Q: The target is the carrier domain of the nonribosomal peptide synthetase ucdA from Aspergillus ustus: APENEFERDLLAAVIDSLGPLDEDEFGVDTPILDLGITSIELIKLKKDLEASLRLHRDIPLITLLTHPTVRDLGTALRKLQ

The starting design is a 66-residue minibinder: PVIPLDDARELRDAIRRVLDAGLTDSPETLRDRLTEAEMVLAGASDEEVRRVAEENAARRRAAARQ

Predicted complex (target, then binder):
């Protein structure tokens, strides 16, 4: 379960970007890349998060690859705010 | 294009760094993503890239659901 407002907002944004996900399969600790998303979806996710979260910087793709869960990604992205 | 060339280059470079450093628990998944990026950079059509990407993703989903 999300532990703070940013994790909650990020989780919602990821779900919105990737489309309907099985609720039992996806949460803040679920590895996003293990859900079988494509490179097309990964690039879309990066761009959707940049637009939705109003970050001051672009999200580096290596950040998405090295922080594969919403929880880990949320920690990294708060540093980009 | 389904993946702009600049994005494909960044993705290829990032995946290579992660795989070289062993910073992933799912290297086979990242190798599939690397293949997709490399296809774009080699000039594959948008339709071909989309089809291969979906086939690889479907295979991974099926394996994960066993």
């Amino acid at each position: 379960a999300p532990e703070n407002e940013f994790e909650r907002d990020l989780l919602a944004a990821v779900i919105d970007s990737l489309g309907p996900l099985d609720e039992d399969e996806f949460g803040v600790d679920t590895p996003i890349l293990d859900l079988g998303i494509t490179s097309i979806e990964l690039i879309k996710l990066k761009k959707d998060l940049e637009a939705s979260l109003r970050l001051h910087r672009d999200i580096p793709l290596i950040t998405l690859l090295t922080h594969p869960t919403v929880r880990d990604l949320g920690t990294a992205l708060r540093k980009l705010q | 294009p389904v993946i702009p060339l600049d994005d494909a280059r960044e993705l290829r470079d990032a995946i290579r760094r992660v795989l070289d450093a062993g910073l992933t628990d799912s290297p086979e998944t990242l190798r599939d993503r690397l293949t997709e990026a490399e296809m774009v950079l080699a000039g594959a059509s948008d339709e071909e890239v989309r089809r291969v990407a979906e086939e690889n993703a479907a295979r991974r989903r099926a394996a994960a659901r066993q």

How does it sit on the target?

A: Its first helix lies against target Ile43, Leu61, Ile62 and Leu65, with binder Asp7 forming a salt bridge to target Lys47. The second and third helices meet the target from Gly36 to Ile40. All structures and outcomes here are computed, and none is measured.

Q: What does A14L do in the binder's first helix?

A: It is predicted to be strongly deleterious. Binder Ala14 rests against target Ile62, whereas the leucine mutant cannot be placed reliably. The larger side chain may not fit. The starting design remains the reference, the design on which edits are made.

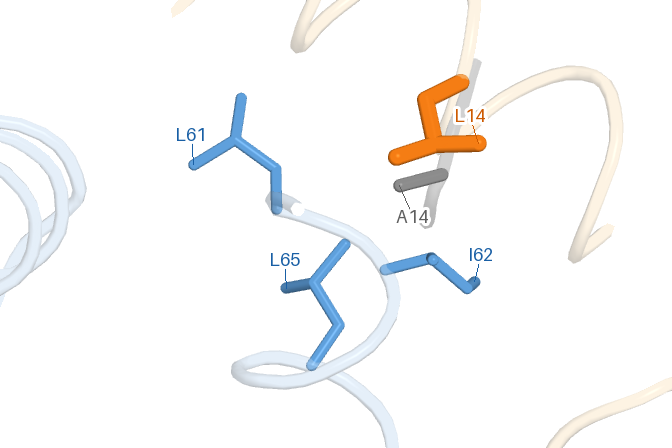
A14L is shown by target Leu61, Ile62 and Leu65, with the old side chain gray, the new one orange and target residues blue. In every panel, a dashed line is a polar contact in that particular model; the text goes by what most predictions agree on, which may be fewer bonds.

Q: What about I3R, in the loop before that helix?

A: This edit is expected to reduce affinity. Binder Ile3 touches target Ser39, Ile40 and Ile43, but arginine keeps only Ile40. The binder shifts, and its Glu10 loses a hydrogen bond to the target's Leu61 backbone. A charged residue seems poorly suited to this largely nonpolar patch.

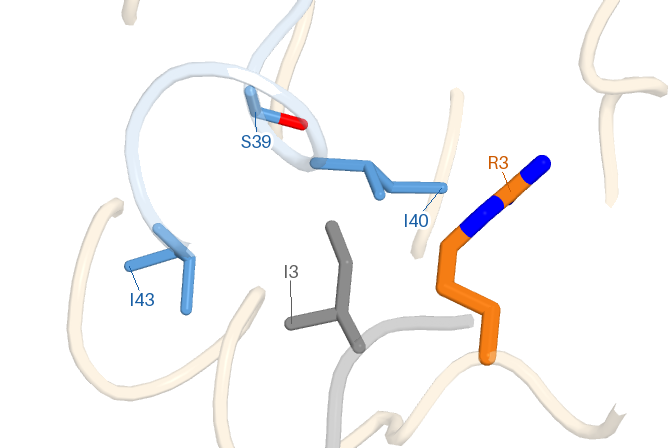
I3R is shown with target Ser39, Ile40 and Ile43.

Q: And L23D, between the first two helices?

A: It is predicted to be beneficial, and this mutant becomes the reference. Neither residue makes a lasting contact with the target, and some packing elsewhere is lost, including binder Val18 on target Leu65. The contacts do not explain the gain, though aspartate may suit a loop better than leucine does.

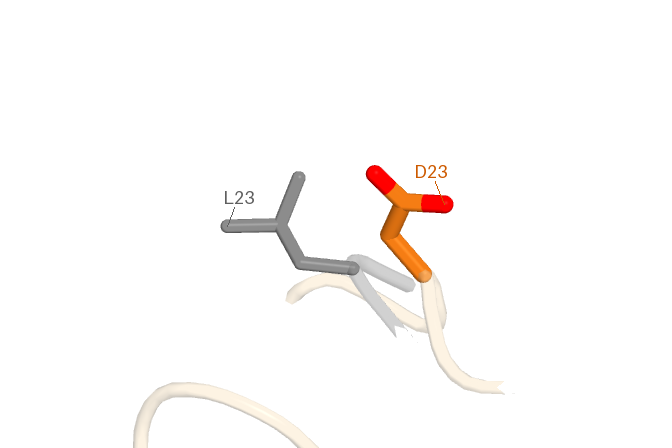
L23D is shown with no target residue near enough to draw.

Q: With Asp23 in the binder, how does E10Y fare?

A: The prediction is that it is highly damaging. Binder Glu10, in the first helix, lies against target Leu61 and hydrogen-bonds to its backbone. Tyrosine keeps the packing but bonds to the backbone of target Ile62 instead, while binder Ala14 loses contact with that residue. The new bond is apparently a poor substitute.

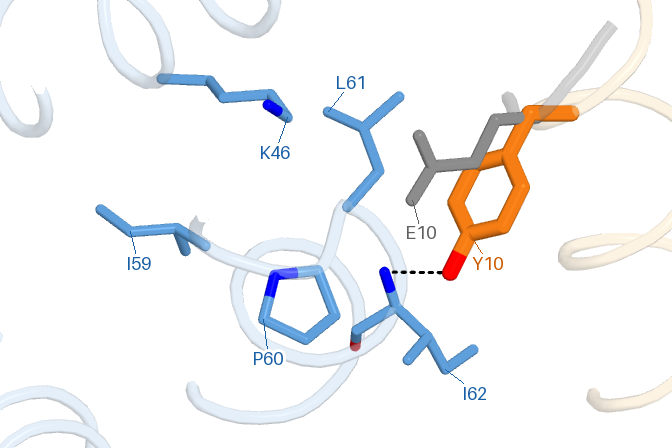
E10Y is shown among target Lys46, Pro60, Leu61 and Ile62.

Q: What happens with A14M?

A: Affinity is expected to fall sharply. Methionine touches target Ile62 as alanine does, and binder Ile15 gains contact with target Leu65, so the contacts offer no clear cause. Crowding where the helix meets the target is one possibility.

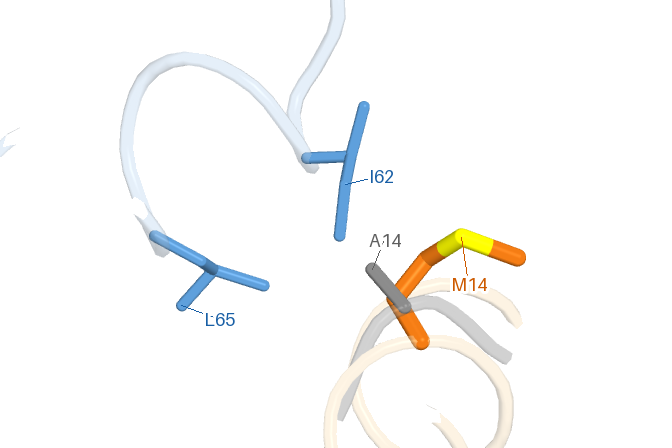
A14M is shown beside target Ile62 and Leu65.

Q: How about D7W, earlier in that helix?

A: It is predicted to be severely deleterious. Tryptophan keeps binder Asp7's contact with target Ile43 and lies along Lys46 and Lys47, but it has no charge for the salt bridge. Binder Glu10 also loses its hydrogen bond. The added surface does not seem to repay these polar losses.

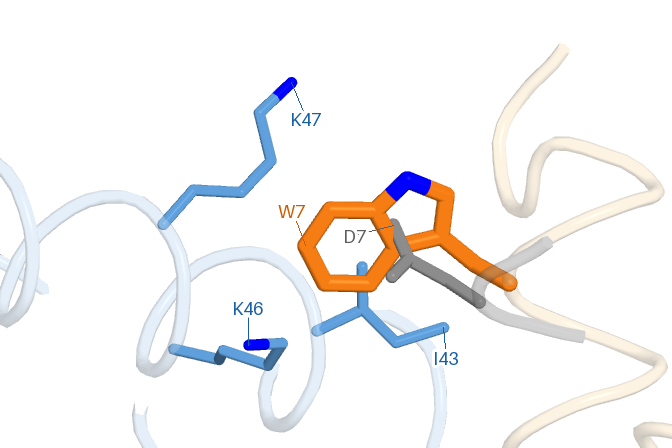
D7W is shown with target Ile43, Lys46 and Lys47.

Q: What does A14L do now that the reference carries L23D?

A: Again it is predicted to be very damaging. Alanine's contact with target Ile62 gives way to a complex with no dependable arrangement, so the loop edit does not appear to make room for leucine.

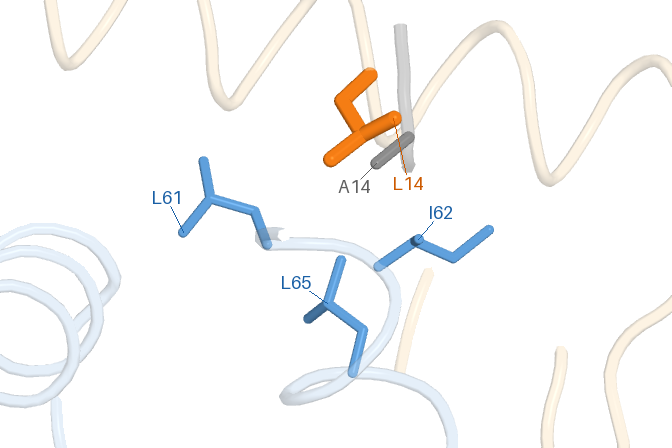
A14L is shown near target Leu61, Ile62 and Leu65.

Q: And E10I?

A: A large drop in affinity is expected. Isoleucine still touches target Leu61, but its side chain cannot hydrogen-bond. Tyrosine and isoleucine both keep the packing and lose the bond to that residue, which suggests the bond is what matters.

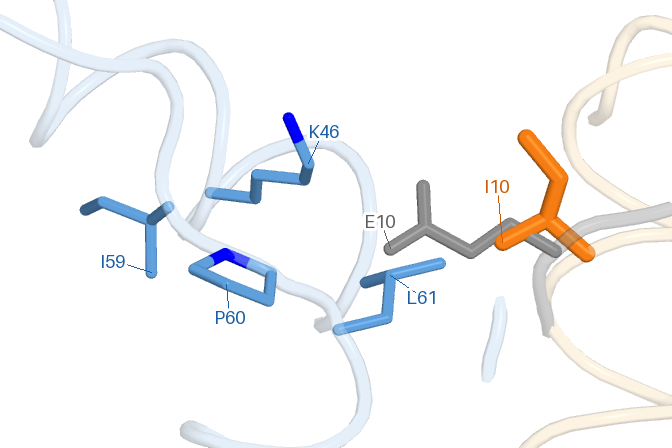
E10I is shown with target Lys46, Ile59, Pro60 and Leu61.

Q: What comes of V49I, in the third helix?

A: This mutant is predicted to be deleterious. Binder Val49 only grazes target Ile40, while isoleucine settles against it, and binder Leu11 and Ile15 gain contacts too. Why it fares worse is unclear, but more contact is evidently no guarantee of improvement.

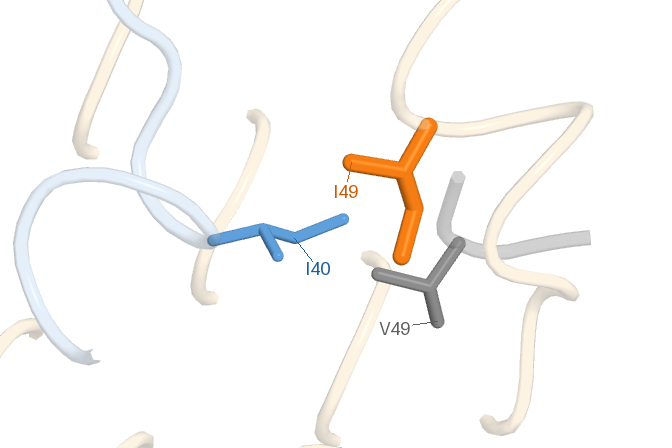
V49I is shown beside target Ile40.

Q: And E36L, in the second helix?

A: It is predicted to be neutral, so the reference stays. Binder Glu36 hydrogen-bonds to the side chain and backbone of target Ser39. Leucine merely rests against that serine, and binder Arg50 loses contact with target Ile40. These hydrogen bonds appear dispensable, perhaps because water competes for them.

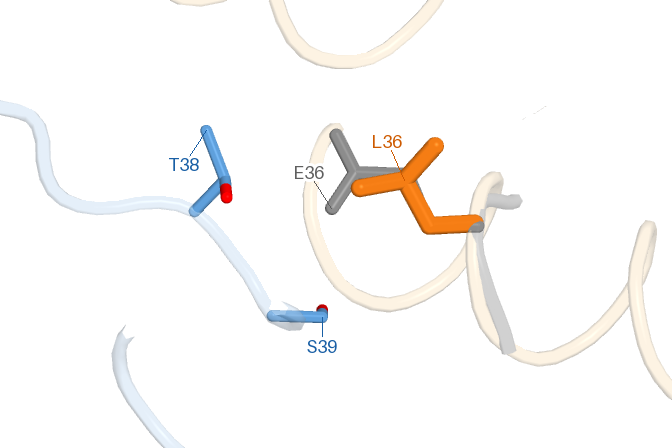
E36L is shown with target Thr38 and Ser39.

Q: What does V49T do?

A: It is expected to reduce affinity. Threonine, similar in size to valine but polar, likewise just brushes target Ile40. Since isoleucine also does worse, valine may suit the binder's own fold, though the contacts do not establish this.

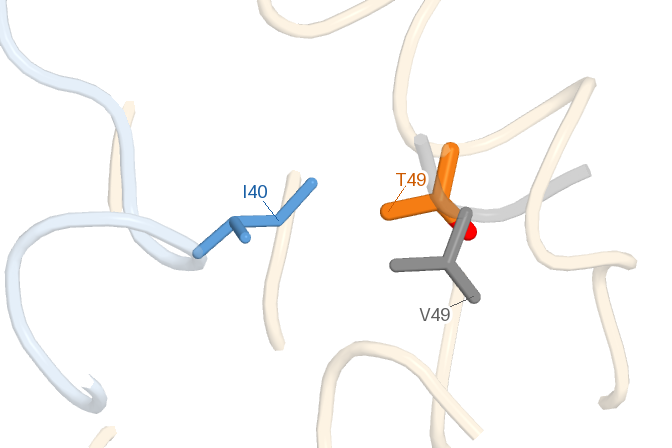
V49T is shown next to target Ile40.

Q: How does D7F turn out?

A: It is predicted to be strongly damaging. Phenylalanine touches target Ile43, Lys46 and Leu61, but the salt bridge to Lys47 disappears, as does binder Glu10's hydrogen bond. Tryptophan loses the same links, so the cause could be missing charge, added bulk or both.

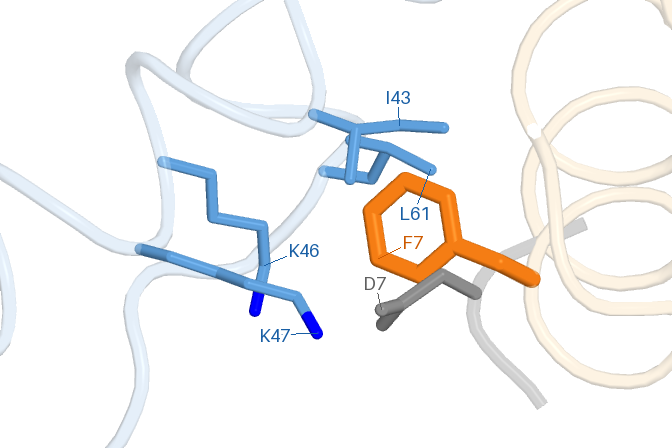
D7F is shown among target Ile43, Lys46, Lys47 and Leu61.

Q: What about R33F, in the second helix?

A: This edit is expected to enhance affinity greatly, and it joins L23D in the reference. Binder Arg33 hydrogen-bonds to the backbone of target Ile37. Phenylalanine gives that up and nestles among target Leu33, Ile37, Thr38, Ser39 and Leu42, while binder Ser26 and Thr29 also reach target Leu33. The ring probably covers this largely hydrophobic patch better than a charged side chain can.

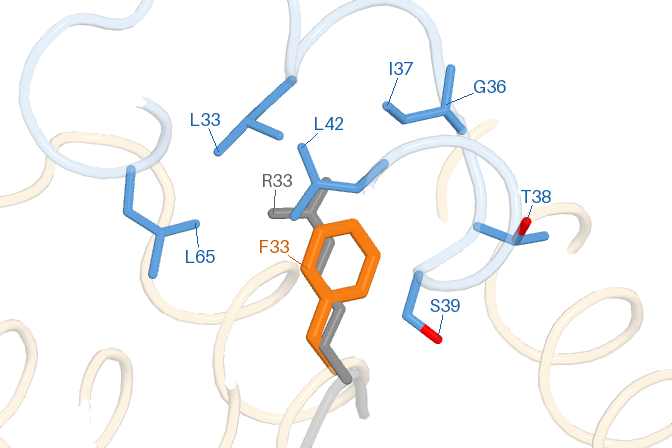
R33F is shown with target Leu33, Ile37, Thr38, Ser39 and Leu42.

Q: How does E36L behave alongside binder Phe33?

A: It is predicted to be tolerated, with no real gain, and is not kept. The hydrogen bonds to target Ser39 vanish, and leucine only skims Ser39 and Ile40. This again suggests that the interface depends little on binder Glu36.

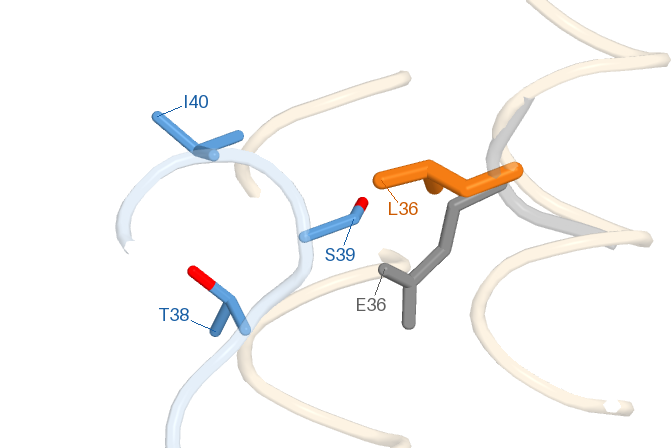
E36L is shown near target Thr38, Ser39 and Ile40.

Q: And A14M on this reference?

A: It is predicted to be deleterious, though less severely than before. Methionine retains alanine's contact with target Ile62, but binder Arg17 loses its own. Both larger residues tried here do worse, consistent with limited space.

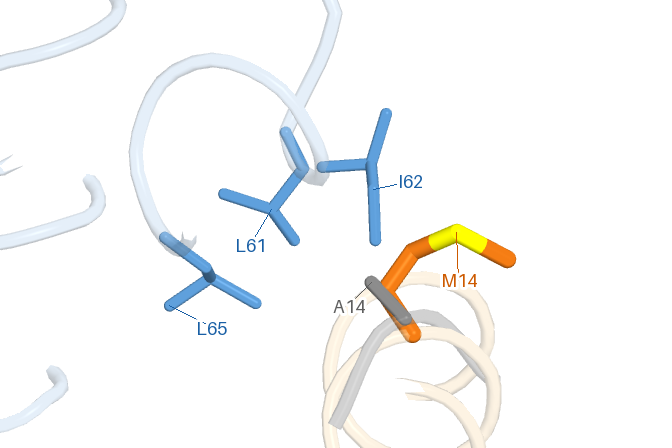
A14M is shown by target Leu61, Ile62 and Leu65.

Q: What does R61K do in the third helix?

A: The predicted effect is neutral, and arginine stays. Lysine keeps binder Arg61's packing against target Gly36 but trades the hydrogen bond to that backbone for a salt bridge with target Asp22. Binder Ser26 also gains a hydrogen bond to target Asp34. The changes may roughly cancel.

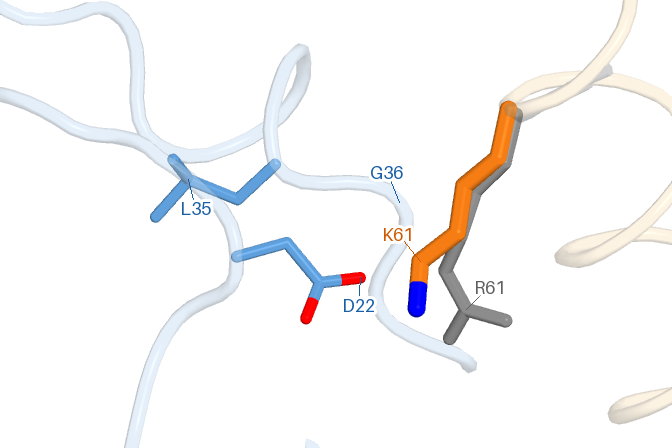
R61K is shown with target Asp22, Leu35 and Gly36.

Q: Which design comes out best overall?

A: The one carrying L23D and R33F, predicted to be far better than the start, with a confidently modelled interface: PVIPLDDARELRDAIRRVLDAGDTDSPETLRDFLTEAEMVLAGASDEEVRRVAEENAARRRAAARQ

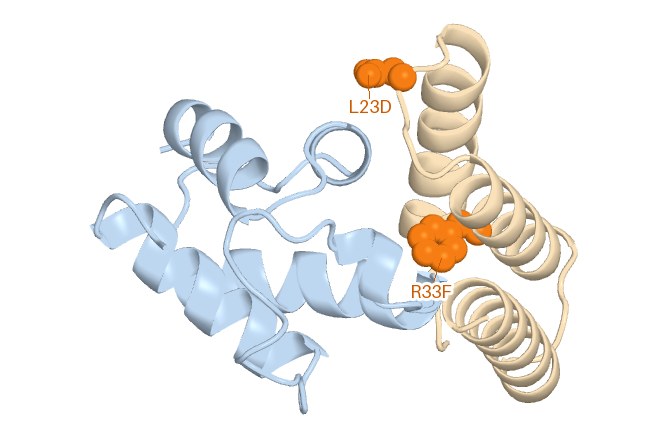
The whole complex is shown with the target pale blue, the binder pale orange and the L23D and R33F side chains as orange spheres.

Q: What does this target want from a binder?

A: The predictions favor a hydrophobic ring, binder Phe33, against target Leu33, Ile37 and Leu42, and nonpolar binder Ile3 against target Ile40 and Ile43. Along the first helix they favor acidic Asp7 for target Lys47, Glu10 for the target's Leu61 backbone, and small Ala14 against target Ile62. They also prefer binder Asp23 and Val49, for less clear reasons, while binder position 36 accepts leucine and position 61 accepts lysine.

In the binder, they disfavor arginine at position 3, bulk at position 14, and aromatic or nonpolar replacements for the acids at positions 7 and 10, even when these add contacts.